Student: The target is a DUF2255 family protein from Actinoplanes, with this sequence: MASLLAYLRDTDTVLIEAGHHRTPIWAVEADGAGYIRSSHGTASAWYRRVSAEGRLSFVTPDGPVPVTVSLVEDDATRDAVDRAYEAKYGDQPRFLPLLVGPPARATTMRVVPVSPAGLVPPADGSR

The starting nanobody, numbered sequentially along its chain, is: DVQLQASGGGSVQAGGSLRLSCVASQNISDFWILGWYRQVPGSQRERVALIYRTRTYYAGSVEGRFTISRDNAKNSIYLQMNNLKPEDSAVYYCRAANFDDYWGQGTQVTVSS

Predicted structure:
Amino acid sequence: MASLLAYLRDTDTVLIEAGHHRTPIWAVEADGAGYIRSSHGTASAWYRRVSAEGRLSFVTPDGPVPVTVSLVEDDATRDAVDRAYEAKYGDQPRFLPLLVGPPARATTMRVVPVSPAGLVPPADGSR
Amino acid sequence: DVQLQASGGGSVQAGGSLRLSCVASQNISDFWILGWYRQVPGSQRERVALIYRTRTYYAGSVEGRFTISRDNAKNSIYLQMNNLKPEDSAVYYCRAANFDDYWGQGTQVTVSS
């Protein structure tokens, strides 16, 4: 969806929620799709929760955006995502090598909104 | 400690060209971030061009007109600036970074219409 992709392009650190945990992460848009990576590879708790659930929500100023996730395994997409991270986070010399290094690259996930029309009204905190 | 010395700024008419240079006191192959940034008084410093390892990235406003390059043998970073516009007027700063972050002291570019 256009508003999620703009949020991912324009927001330096994005906030996600999975399993009642909120975690700041780095995310990008590449070629009209959204992507996330774990800078610490597969060992991070949020990555393991998201992988197990297959879902997360972005906590945005316009409300929660629930998404499904799928692992990206092809090198062409991983390379495009590398370039998006380098372009977006080129001002972060300490973190950028982690975001595009082999452990993080292997965790590349495509995120797709559950609702294509955008944000799902009162999803976050409404249960 | 790493020192970066920027030079090559000056005054030119719109449409003109300048080449900025930045000489480092250490081997520039030690850095994975090399870049040029610019700042107009009262504004935030903005990235103009970046080398990350082997790839280059440009701000949309300069793409196609500016080229960043490096010469490891001369410990130097360059910015070739073509088809200059008045809105390119700024102080230009070079940057070299790894876990540590070093900036040049700046060189003024003034483009008159």

Tutor: All structures and outcomes here come from computational predictions of the interface, not from measurements.

Student: Are the binder mutations R95G, F99N and D100S together likely to harm binding?

Tutor: Yes, the predicted harm is large. In CDR3, R95 rests against the target's P93, the backbone of F99 hydrogen-bonds to the target's R94, and D100 grazes R94. The candidate has no reliable placement, and the blame can't be divided among the mutations.

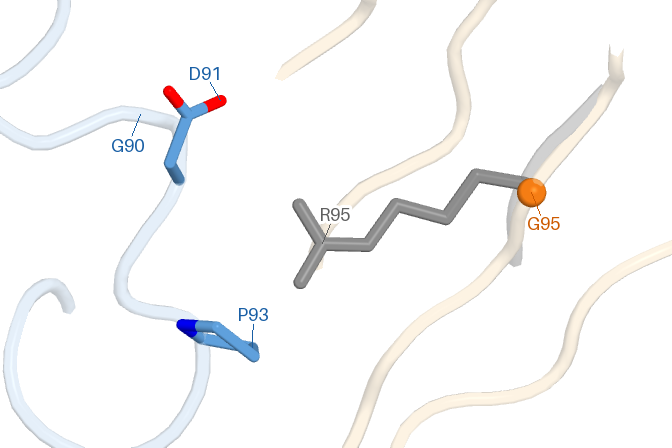
R95G beside the target's G90, D91 and P93, with the old side chain gray, the new one orange and target residues blue. Dashes in these pictures mark polar contacts in a single prediction; the discussion ignores those that don't recur across predictions.

Student: Would R55N hurt the interaction?

Tutor: Yes, it likely does. R55, in CDR2, lies along the target's R83 and forms a salt bridge with E86. Asparagine still hydrogen-bonds to E86, but losing the charge and reach probably costs it.

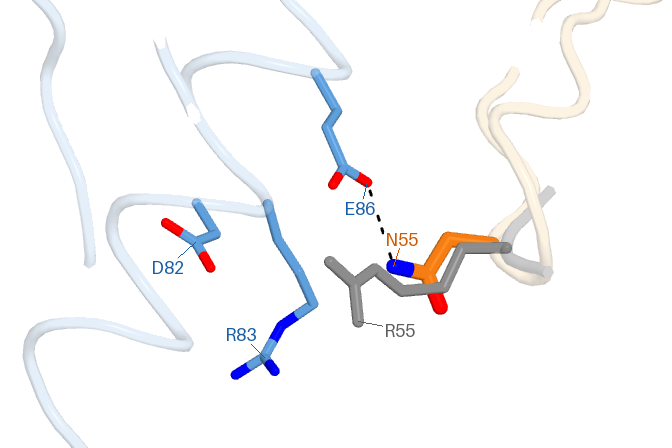
R55N with the target's D82, R83 and E86.

Student: What's the verdict on I33D, L50F and N98D?

Tutor: Unfavorable: much weaker predicted binding, with no dependable pose. I33 in CDR1 and N98 in CDR3 touch the target's P93, the latter only lightly, while L50 in CDR2 meets the target's G90. Charge beside proline or crowding against glycine could be responsible.

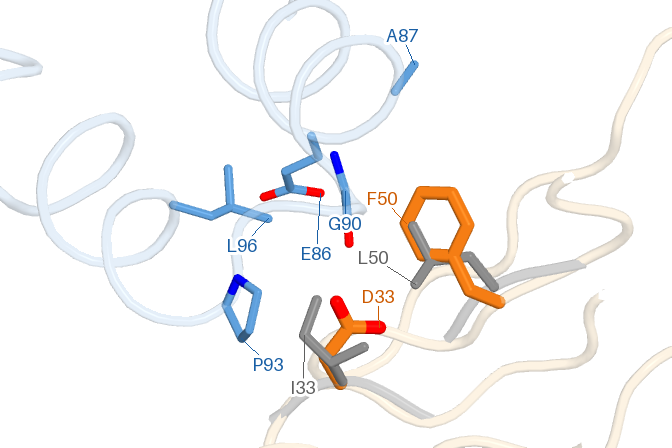
I33D and L50F near the target's G90 and P93.

Student: Are Y52S, A97G and D100R likely to be harmful?

Tutor: Yes, severely, by prediction. Y52 in CDR2 nestles against the target's E86, L96 and V100, and A97 in CDR3 meets P93. Shrinking both removes packing surface, while D100R puts a positive charge near the target's R94. Any of these might leave the binder unplaced, as it is here.

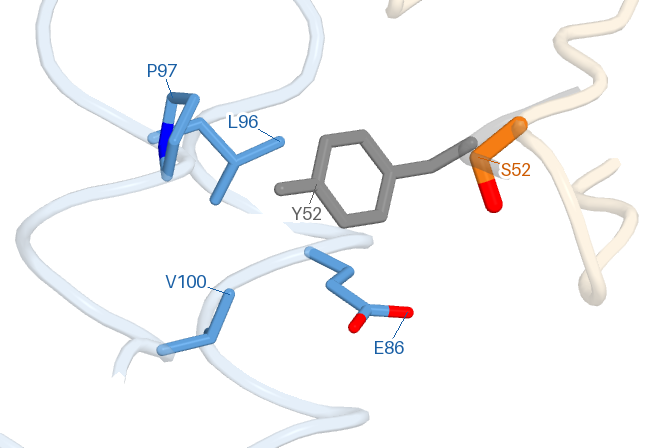
Y52S with the target's E86, L96 and V100.

Student: Does Y52W hurt the interaction?

Tutor: Yes, it likely hurts a lot, and no convincing complex emerges. Tryptophan is still aromatic, but may not fit tyrosine's place among the target's E86, L96 and V100.

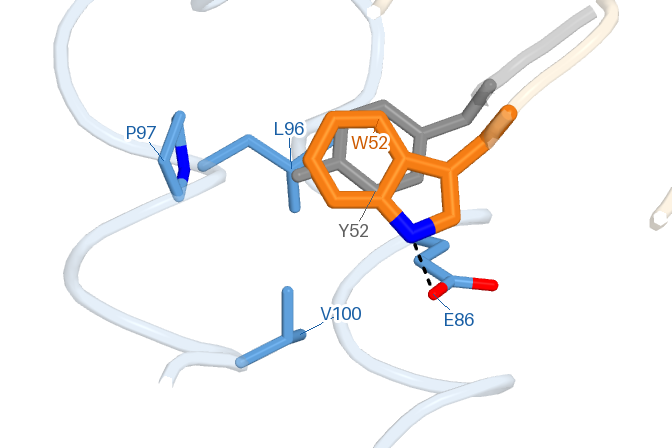
Y52W among the target's E86, L96 and V100.

Student: How does R95Y fare?

Tutor: Unfavorably: far weaker predicted binding. Tyrosine keeps contact with the target's P93 and adds a hydrogen bond to its backbone, but the binder shifts. Its CDR1 residue W32 gains the target's G101, P102 and P103 while losing its own hydrogen bond to P93. I33 also leaves P93, and framework Y37 loses its hydrogen bond to the target's D91. The losses may outweigh the gains.

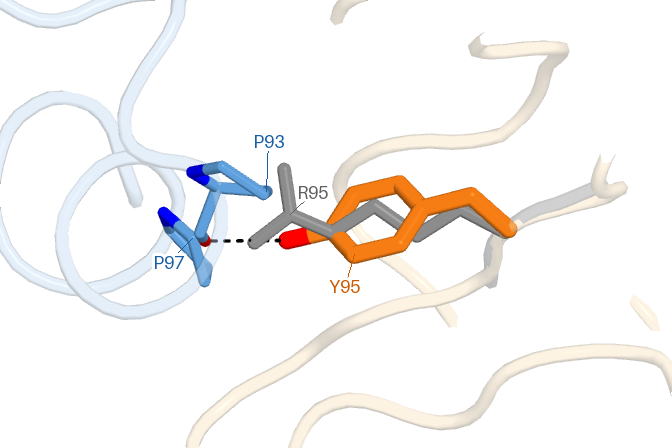
R95Y with the target's P93 and P97.

Student: Is Y52I likely to harm binding?

Tutor: Yes, the expected drop is large, with no trustworthy pose. Isoleucine is hydrophobic, but in this setting may not replace the ring's coverage of the target's E86, L96 and V100.

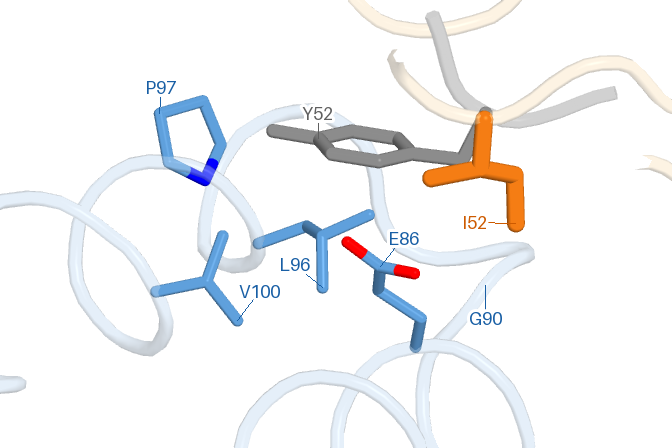
Y52I near the target's E86, L96 and V100.

Student: Would Y52W, R53L and R95Y together hurt?

Tutor: Yes, likely badly, and the binder's position is unresolved. R53 in CDR2 only brushes the target's P97. The other mutations each do poorly alone, so this says little about leucine.

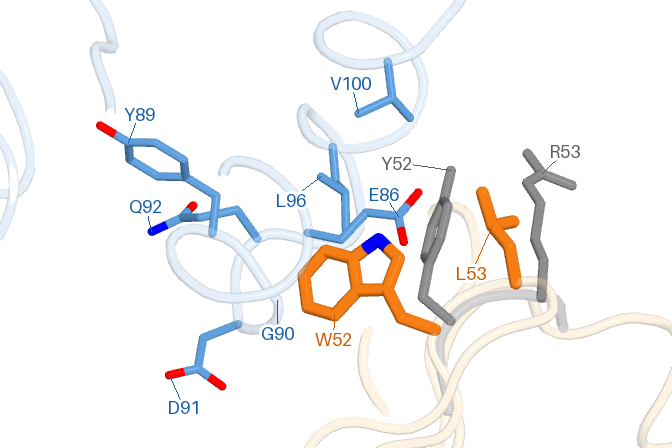
Y52W and R53L with the target's E86, L96 and V100.

Student: What's the verdict on R53S?

Tutor: Unfavorable: weaker predicted binding. The binder sits differently, with serine faintly touching the target's D82 and R105 instead of P97. Such light contacts don't explain the decline.

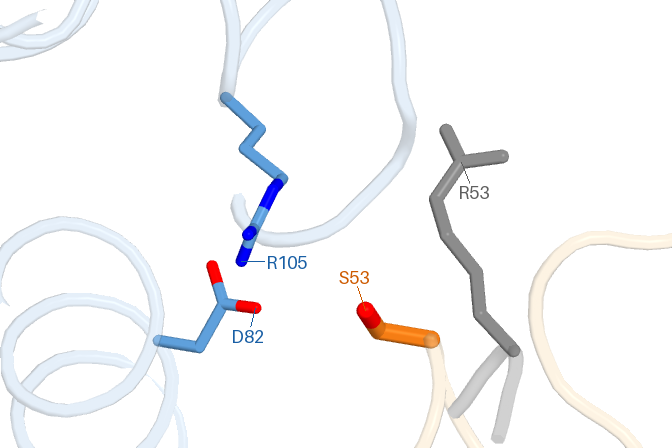
R53S with the target's D82 and R105.

Student: Are R53Y, R55E and Y57W likely to be harmful?

Tutor: Yes, very, with no credible modelled pose. Y57 in CDR2 hydrogen-bonds to the target's E86 and leans on E86 and A87. This candidate replaces that tyrosine and swaps R55's salt bridge for possible repulsion from E86, though no mutation is isolated.

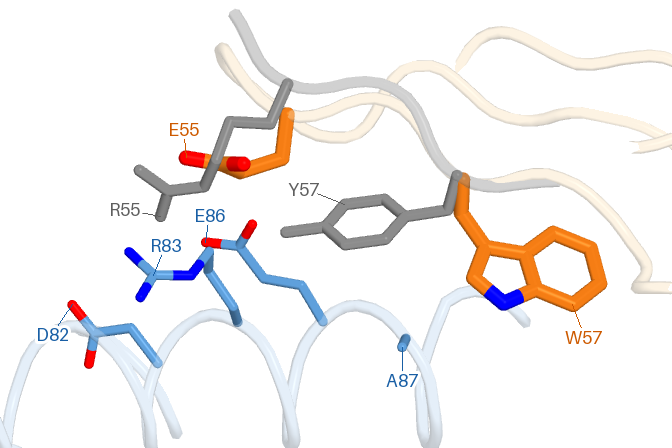
Y57W and R55E near the target's R83, E86 and A87.

Student: Does F99D hurt the interaction?

Tutor: Yes, it likely hurts greatly, leaving the placement uncertain. Aspartate might seem suited to the target's R94, but F99 bonds to R94 through its backbone, so that contact doesn't explain the loss. The ring may help support CDR3.

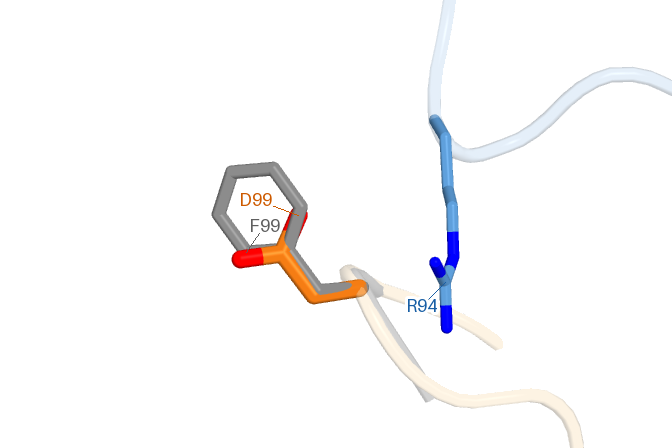
F99D beside the target's R94.

Student: How do W32D, R55N and D101T fare?

Tutor: Unfavorably: much weaker predicted binding and no settled pose. W32 hydrogen-bonds to the backbone of the target's P93 and lies against P97, which aspartate would struggle to match. R55N is already costly alone, and D101 in CDR3 has no consistent target contact.

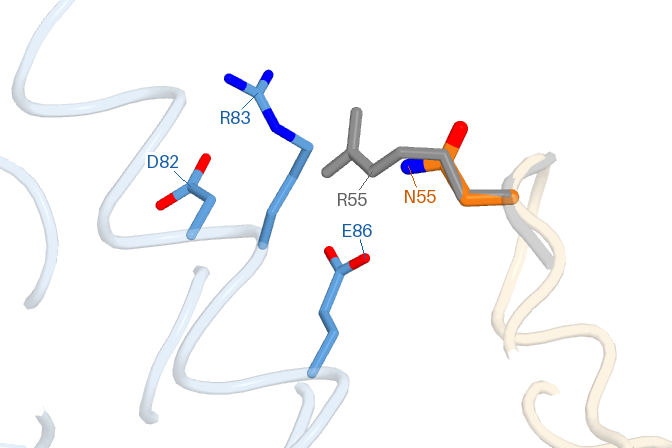
R55N near the target's D82, R83 and E86.

Student: Are L50M, Y52H and R53I likely to harm binding?

Tutor: Yes, heavily, and the prediction can't seat the binder reliably. Together they alter the CDR2 surface facing the target's G90, L96, P97 and V100. Smaller, more polar histidine may suit that patch poorly, but isn't tested separately.

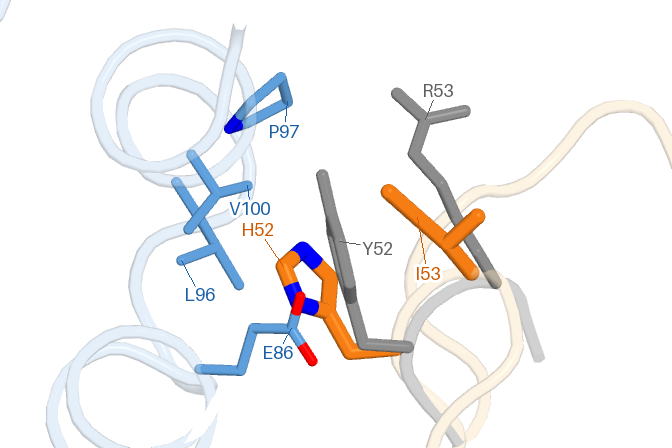
Y52H and R53I with the target's L96, P97 and V100.

Student: Would W32V hurt?

Tutor: Yes, likely a great deal, with no clear binding position. Valine lacks both the ring NH that can bond to the target's P93 backbone and a broad face for P97.

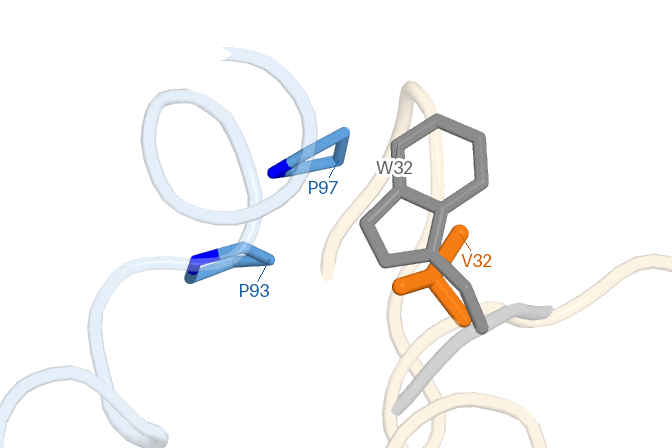
W32V with the target's P93 and P97.

Student: What's the verdict on W32Y, R55N and F99E?

Tutor: Unfavorable: far weaker predicted binding, although a pose survives. Tyrosine preserves the hydrogen bond to the target's P93 and contacts both P93 and P97. N55 trades the salt bridge with the target's E86 for a hydrogen bond, and E99 only skims R94, losing the backbone bond. Those losses may contribute, but their shares are unknown.

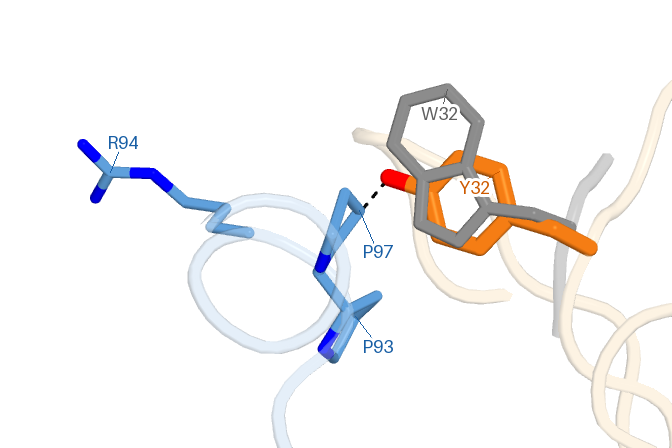
W32Y near the target's P93, R94 and P97.

Student: Is R55S likely to be harmful?

Tutor: Yes, the predicted loss is large and the pose indeterminate. Serine may be too short even for the hydrogen bond that asparagine keeps with the target's E86. The starting nanobody remains the best design so far.

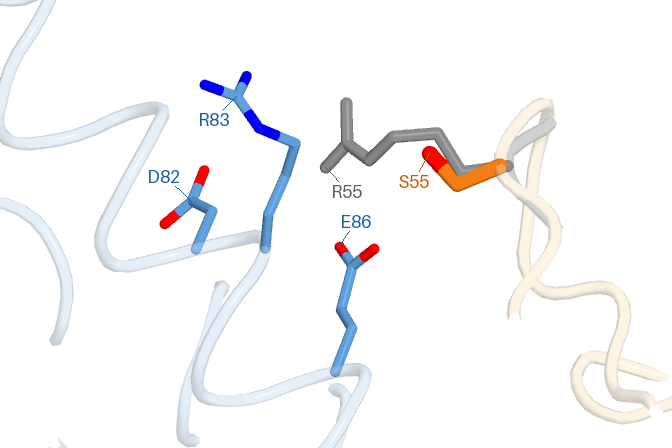
R55S with the target's D82, R83 and E86.

Student: Would Y52I, R55N and R95M together hurt the interaction?

Tutor: No, they are predicted to help, making this the best design so far. I52 keeps the target's E86 and V100 but not L96, N55 leaves R83 and E86 to brush D79, and M95 only grazes P93. The binder shifts, bringing W32 onto the target's G101, P102 and P103, while the W32 and I33 contacts with P93 and Y37's bond to D91 disappear.

Y52I and R55N each hurt alone, and R95M is never isolated, so the credit belongs to the combination. R95Y brings the same gains and losses elsewhere yet fares badly, so the shift isn't enough. Perhaps the smaller side chains suit the new position.

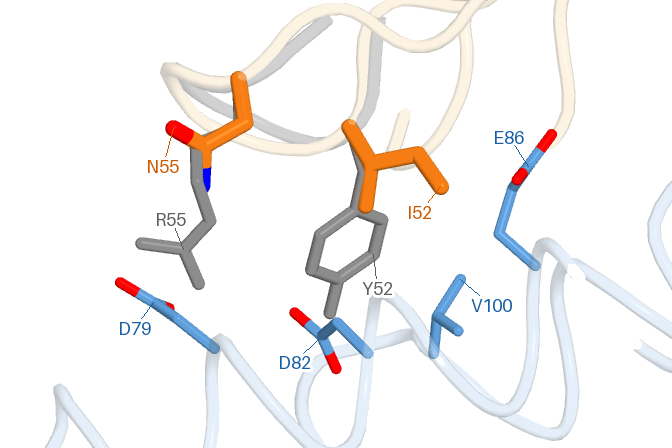
Y52I and R55N with the target's D79, E86 and V100.

Student: With those mutations carried forward, what's the verdict on F99W?

Tutor: Favorable: stronger predicted binding, so it is kept. In the shifted pose, F99 just reaches the target's L98 and P103. Tryptophan presses against both, probably because its larger ring fills the gap to this nonpolar patch.

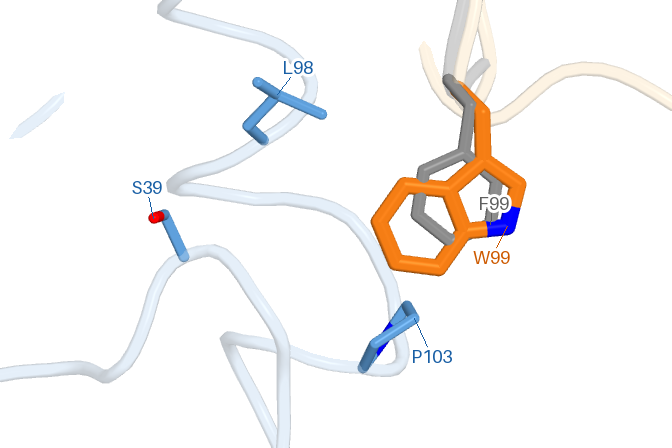
F99W with the target's S39, L98 and P103.

Student: Which design is best overall?

Tutor: The one carrying Y52I, R55N, R95M and F99W, which has a confidently modelled interface and is predicted to bind far better than the start: DVQLQASGGGSVQAGGSLRLSCVASQNISDFWILGWYRQVPGSQRERVALIIRTNTYYAGSVEGRFTISRDNAKNSIYLQMNNLKPEDSAVYYCMAANWDDYWGQGTQVTVSS

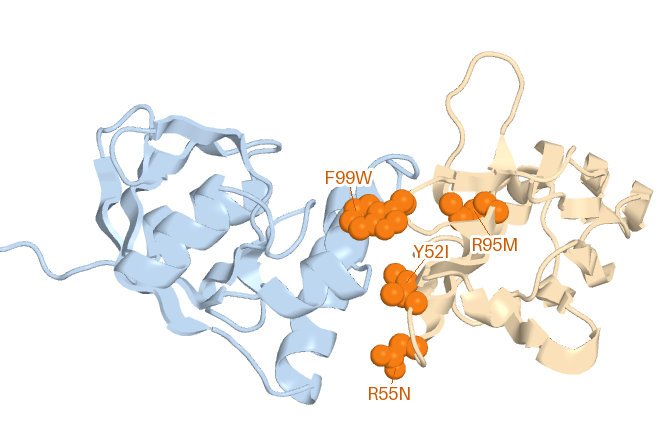
The final complex, with the target pale blue, the binder pale orange and the mutated side chains as orange spheres.

Student: What does this target want from a binder?

Tutor: The predictions favor nonpolar coverage of its proline-rich stretch from P93 to P103. Large aromatics suit binder positions 32 and 99: W32 spans the target's P97 and G101 to P103, and W99 covers L98 and P103. The binder's aliphatic I33, I52 and A97 fill in around L96, P97 and V100, while framework Y37 and W103 meet P93.

The target's acidic helix residues take positive partners. The binder's R47 pairs with E86, which L50, I52 and Y57 also touch, and R53 pairs with D79 despite lying near the target's R105.

In the starting pose, the predictions disfavor a small side chain at binder position 32, aspartate at 99, serine at 53, tyrosine at 95, and each lone replacement tried at 52 or 55. Yet I52 and N55 are favored together with M95, so judge each side chain alongside its neighbors and in the pose they produce.